User: How can a nanobody grip a site where greasy side chains lie among charged and polar ones, which are costly to pull out of water?

The target is an M15 family peptidase from Gammaproteobacteria: MPKFSPTSLERLATCHEDLQVLFSEIIKDCDCSILIGHRNQQDQDVAYVAGKSTLLFPHSKHNRLPAFAVDVAPYPIKWEEYNQFYYLGGLVVGTAIKLFKEGRMKHRLRWGGDWNRNHQVSDQTFNDLVHFELVEGDDG

The starting nanobody, numbered sequentially along its chain, is: QVQLVETGGGLVQPGGSLRLSCTASGFDDDIEYETWYRQAPGKQRELVAVISMFGSKTNYTDSVRGRFTISRDNTKNMVYLQMNSLKPEDTAVYYCNVYSSDSWGQGTQVTVSS

Modelled complex:
């Protein structure tokens, strides 16, 4: 039975409760690593320079405290095995839908592999397969 | 405990080249970025280059773009900074880093002097 490392637990603890609930369910059956929770300004500047984020601090959902975004990868991670990232993404999105309907999450989820949340992964021109974020209000 | 060991620094004439290496160990989890920073005497540490683990994308601060190249060898868990066309302004201690700014190695000194 998979468990988070201490580092992944620390990263996840910087995130909104909904993300903590979500990934506490995911880890039970699917091993994964929490790569990034909250990003301070220095970390956001790195993400911007890296092209990972198009936003400057404090405009990313990672910059919130608690963070409204989290980056997660399958474990063990093999960056070239894109199918494993899509599999995890589908599982996470499906679980989030169920948890939202059950009232266990208060926000809907958006995944970087499906930015417009239409359950199609082939209709996008920009993909951030590790990125998951909470949707605020009625805009999702 | 994350341990970072930078090597490859030295004294070089303007226009010369150096290749820095970084080994990172002691992780209990995965990382998303690897970076190089530098710090000249009396100045703040500044970002030089970054490589994203996903897609192997690279980027650079303007002052080194076109002269420096960051790269990674996943089989050896090593990251490199190839520095060409070195200038006196590049004189600094160079540090590699992963994700968090809280874990730093000793760095490696690069001195560009005629």
């Amino acid at each position: 039975m998979p468990k988070f490392s201490p580092t992944s637990l620390e990263r996840l603890a910087t995130c909104h409760e909904d993300l903590q609930v979500l990934f506490s369910e995911i880890i039970k059956d699917c091993d994964c690593s929490i790569l990034i929770g909250h990003r301070n300004q220095q970390d956001q500047d790195v993400a911007y320079v890296a092209g990972k984020s198009t936003l400057l601090f404090p405009h990313s959902k990672h910059n919130r405290l608690p963070a409204f975004a989290v980056d997660v990868a399958p474990y063990p991670i093999k960056w070239e095995e894109y199918n494993q990232f899509y599999y995890l993404g589908g599982l996470v999105v499906g679980t989030a839908i169920k948890l939202f309907k059950e009232g266990r999450m208060k926000h809907r989820l958006r995944w970087g592999g499906d930015w417009n949340r239409n359950h199609q992964v082939s209709d996008q021109t920009f993909n951030d397969l590790v990125h998951f974020e909470l949707v605020e209000g009625d805009d999702g | 405990q994350v341990q970072l060991v930078e090597t490859g620094g030295g004294l070089v004439q303007p226009g010369g080249s150096l290749r820095l290496s970084c080994t990172a160990s002691g992780f209990d989890d995965d990382i998303e970025y690897e970076t190089w920073y530098r710090q000249a005497p009396g100045k703040q540490r500044e970002l030089v280059a970054v490589i994203s683990m996903f897609g192997s994308k690279t980027n650079y601060t303007d002052s080194v773009r076109g002269r420096f190249t960051i790269s990674r060898d996943n089989t050896k868990n090593m990251v490199y900074l190839q520095m060409n066309s070195l200038k006196p302004e590049d004189t600094a201690v160079y540090y590699c880093n992963v994700y968090s700014s809280d874990s730093w190695g000793q760095g490696t000194q690069v001195t560009v002097s005629s």

Advisor: It needs to cover nonpolar surface while giving buried polar groups partners. All structures and binding outcomes here are computed predictions, with no experimental measurement. Each step is compared with the reference, the best design so far.

User: What does D28→E/F54→M/Y99→N do to the binder?

Advisor: D28 in CDR1 hydrogen-bonds to target T7, F54 in CDR2 nestles against target W79, Y82, F85 and L129, and Y99 in CDR3 grazes target R11. The variant is predicted to bind worse. Its placement is uncertain, so no contact explains the loss.

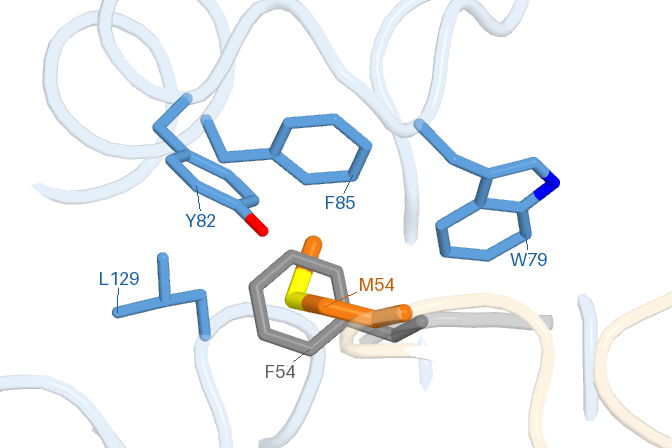
F54→M near target W79, Y82 and F85, with the old side chain gray, the new orange and target residues blue. Dashes in these pictures mark polar contacts in a single prediction; the text counts only contacts that most of the models share.

User: And D28→Y/Y33→R/F54→I?

Advisor: Besides D28 and F54, this changes Y33 in CDR1, which lies against target I36, V46, A47, A50 and K52. It comes out far behind in the prediction, with no reliable pose. Arginine may suit that largely nonpolar patch poorly.

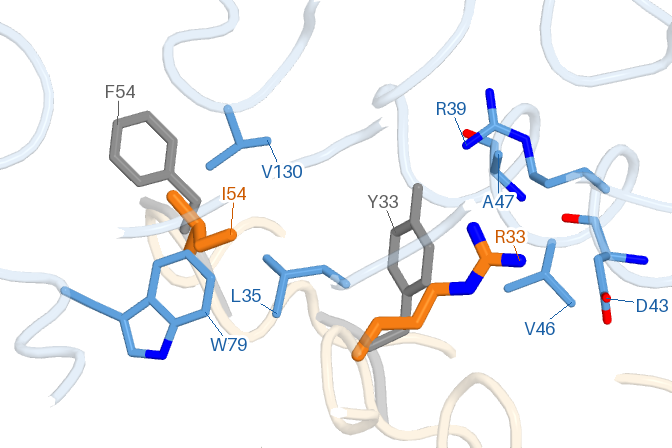
F54→I/Y33→R overlaid on the reference pose, near target V46, A47 and W79.

User: What about T35→I/V50→I/F54→L?

Advisor: T35 brushes target V46, V50 rests on target V49 and A50, and F54 covers the W79 patch. These substitutions are expected to reduce affinity sharply. Without a dependable pose, the cause stays open.

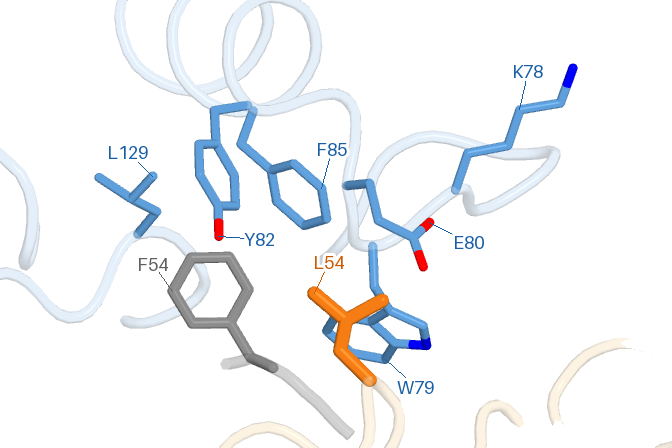
F54→L overlaid on the reference pose, near target W79, Y82 and F85.

User: How does E32→H/F54→I fare?

Advisor: F54 changes alongside E32, which touches target L35 and I36 and forms a salt bridge with K52, close to the like-charged D71. Predicted binding is far worse. No trustworthy arrangement emerges to separate the two effects.

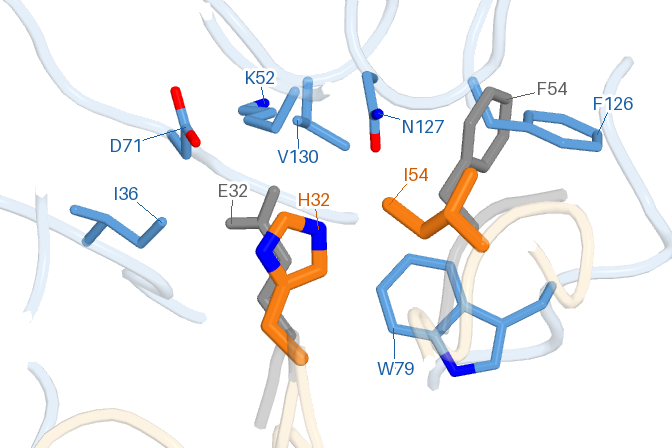
E32→H/F54→I near target K52, D71 and W79.

User: And D29→N/I31→M/N59→M?

Advisor: D29 hydrogen-bonds to target S5, S8 and S33, I31 skims the surface, and N59 bonds to the backbone of target V49. The variant scores far below the reference and cannot be placed reliably. Disturbed hydrogen bonds are one possible cause.

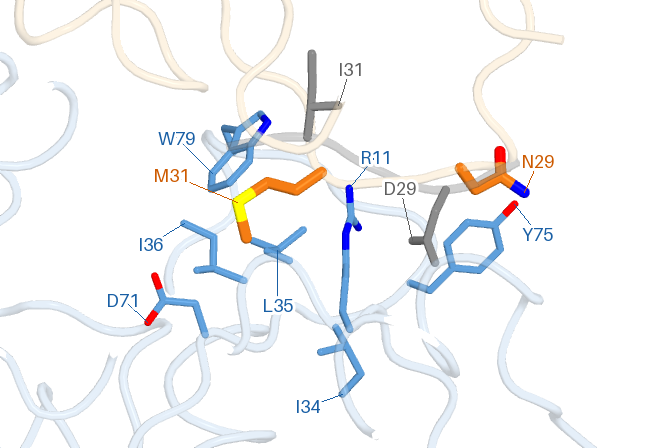
D29→N/I31→M overlaid on the reference pose, near target R11, L35 and W79.

User: What happens with D28→E/D30→P/E32→K?

Advisor: D28 reaches target T7, D30 hydrogen-bonds to target R11 and S33, and E32 pairs with target K52. The step is predicted to be very damaging. The pose is unresolved, but proline may distort CDR1, and lysine may repel K52.

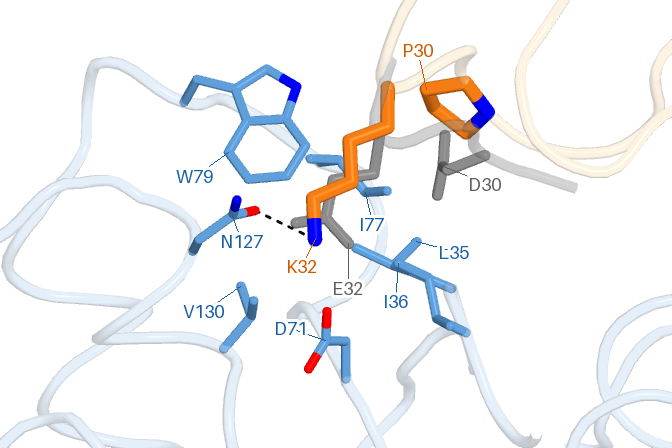
E32→K/D30→P near target L35, D71 and I77.

User: And V50→Y/N59→G/Y99→K?

Advisor: V50 and N59 meet target V49, while Y99 grazes target R11. The step is predicted to be tolerated, scoring about level, and the starting design stays the reference. In a different pose, Y50 covers target V46, V49 and A50, G59 loses the hydrogen bond, and K99 forms a salt bridge with target D43. Gains and losses may cancel.

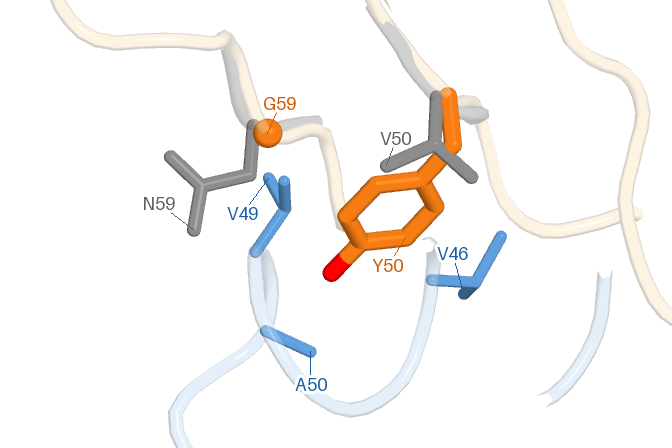
V50→Y/N59→G near target V46, V49 and A50, with the old binder overlaid on the new pose.

User: What of D29→T/E32→W/T35→Y?

Advisor: D29 bonds to the target's serines, E32 pairs with target K52, and T35 brushes target V46. The prediction puts this far behind, without a credible pose. The bulky new rings might crowd the interface.

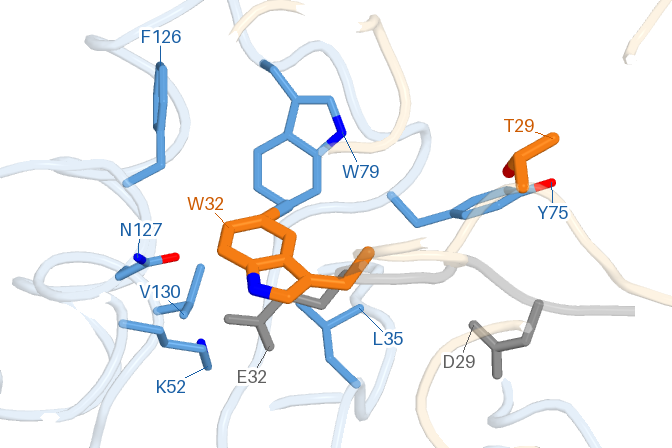
E32→W/D29→T near target L35, K52 and W79.

User: And D29→S/I31→E/F54→L?

Advisor: Along with D29's serine bonds and F54's aromatic patch, this involves I31, lightly touching target R11, L35 and W79. A large drop in affinity is expected. The placement is too doubtful to show why.

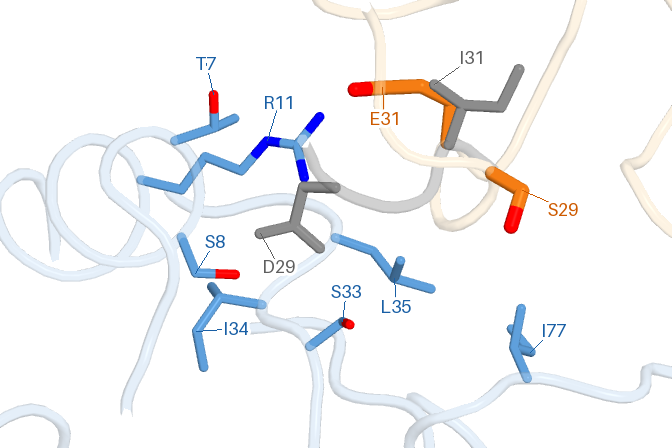
D29→S/I31→E overlaid on the reference pose, near target S8, R11 and S33.

User: What does M53→R/S100→G do?

Advisor: M53 in CDR2 leans on target W79, and S100 in CDR3 has no steady partner. The variant is predicted to bind far better and becomes the reference. G100's backbone hydrogen-bonds to target D43 and Y99 to target R39, while E32 and V50 add packing. R53 only grazes W79, and D29 lets go of target S5 and T7. Glycine's flexibility may let CDR3 settle closer, though neither substitution is tested alone.

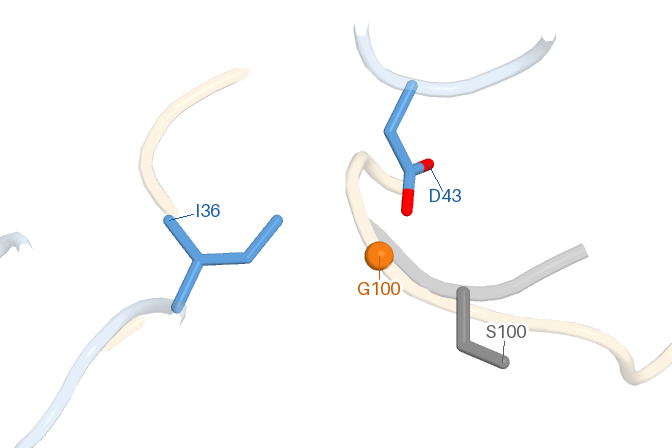
S100→G near target I36 and D43.

User: And E32→M/S101→N/D102→N?

Advisor: E32 now touches target W79 and still pairs with K52 near D71, while S101 and D102 skim target Q42 and N40. This step is expected to enhance affinity and is carried forward. M32 meets target L35, N101's backbone bonds to Q42, and N102 bonds to N40. Y33 also gains a bond to target N127. The new bonds and reduced repulsion from D71 plausibly outweigh the lost salt bridge.

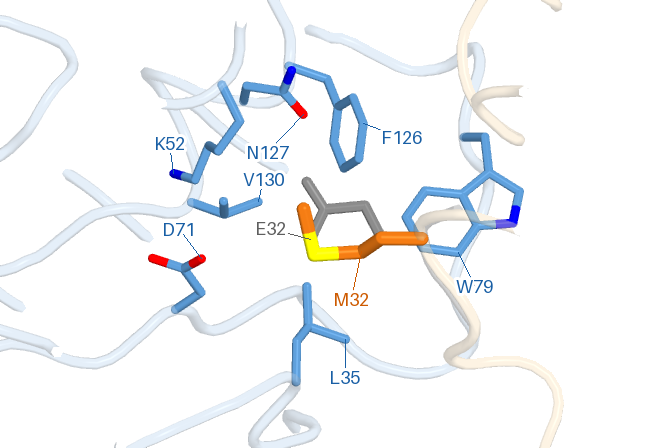
E32→M near target L35, K52 and D71.

User: How about D28→G/I31→V/F54→R?

Advisor: D28 now just brushes target S5 and T7, I31 grazes target W79, and F54 lies on target W79 and F126. The variant comes out ahead in the prediction and becomes the reference. G28 and V31 have no steady contacts, while R54 stays against W79. M32 gains packing with target K52 and Y37 with target Q42, though Y33 loses its N127 bond. Arginine can lie favorably against an aromatic ring, which may contribute.

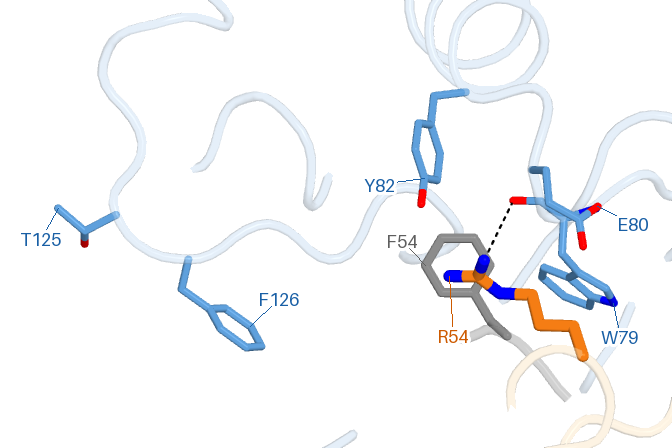
F54→R near target W79, E80 and F126.

User: And E34→L/Y99→I/N102→S?

Advisor: E34 has no steady partner. Y99 lies among target I36, R39, D43 and V46, hydrogen-bonding to R39, and N102 bonds to target N40. The variant scores far below the reference. L34 stays unengaged, I99 keeps only D43 and V46, and S102 loses contact. The shorter side chains probably cannot reach their former partners.

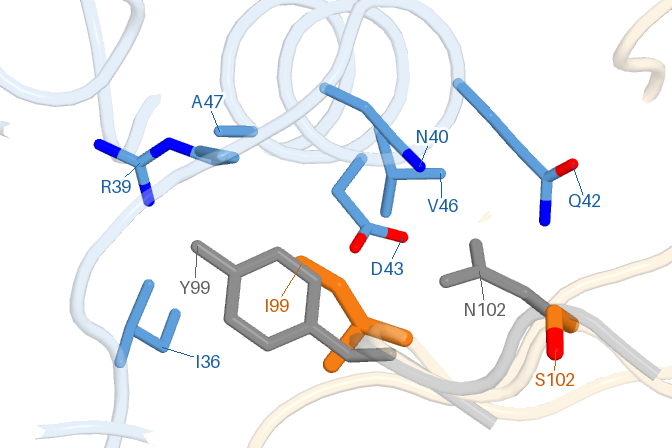
Y99→I/N102→S near target R39, N40 and D43.

User: What about E34→L/R54→F/N101→S?

Advisor: E34 is unengaged, R54 rests on target W79, and N101's backbone bonds to target Q42. This is predicted to bind worse. F54 still meets W79, but S101 only skims Q42, and N102 loses its bond to target N40. A loosened CDR3 may be responsible.

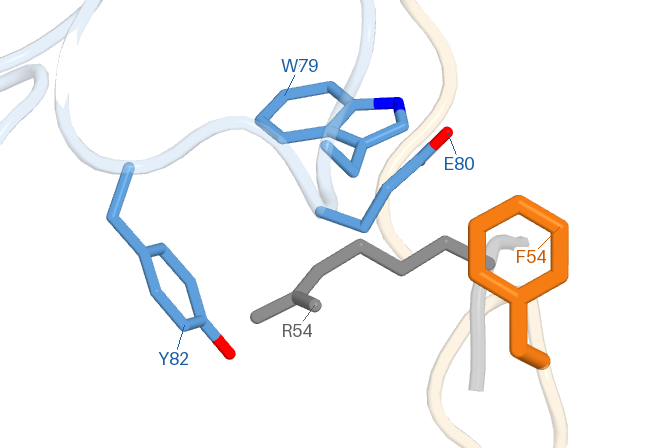
R54→F near target W79, E80 and Y82.

User: And S52→A/Y99→E/N102→S?

Advisor: S52 makes no steady contact, while Y99 and N102 bond to target R39 and N40. The step is predicted to be very damaging. E99 scarcely reaches target I36 and D43, A52 and S102 have no partners, and Y37 leaves target Q42. Lost ring packing and repulsion from D43 may add to the missing bonds.

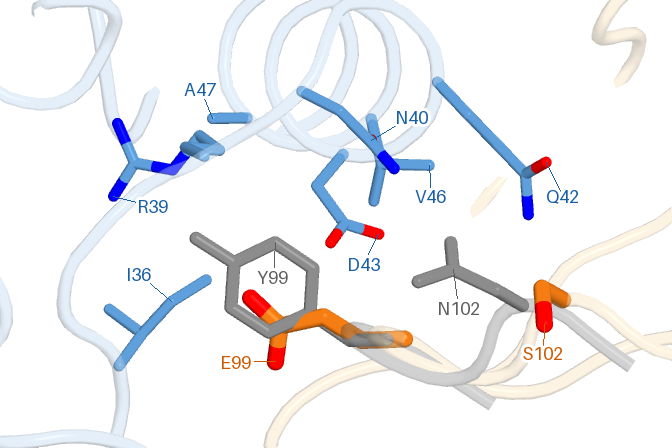
Y99→E/N102→S near target R39, N40 and D43.

User: Which design is best overall?

Advisor: The one carrying D28→G/I31→V/E32→M/M53→R/F54→R/S100→G/S101→N/D102→N. It is predicted to bind far better than the start, with a confidently modelled interface.

Its sequence is: QVQLVETGGGLVQPGGSLRLSCTASGFGDDVMYETWYRQAPGKQRELVAVISRRGSKTNYTDSVRGRFTISRDNTKNMVYLQMNSLKPEDTAVYYCNVYGNNSWGQGTQVTVSS

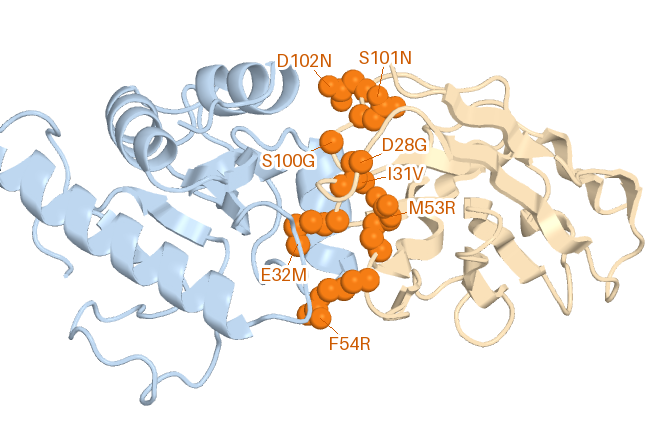
The final complex, target pale blue and binder pale orange, with side chains that differ from the start as orange spheres.

User: What does this target want from a binder?

Advisor: The predictions favor nonpolar cover for the target helix bearing V46, V49 and A50, supplied by binder Y33, L47 and V50. N59 adds a bond to that helix's backbone, and framework Y37 and W104 rest against target Q42.

In CDR3, they favor tyrosine at 99, glycine at 100 and asparagines at 101 and 102, hydrogen-bonding to target R39, D43, Q42 and N40 respectively. Elsewhere, acidic D30 pairs with target R11, neutral M32 fits against target L35, K52 and W79, and R54 also lies on W79.

They disfavor combinations with isoleucine or glutamate at binder position 99, serine at 102, arginine at 33, or leucine or isoleucine at 54. Because substitutions always come in groups, each individual preference remains an inference.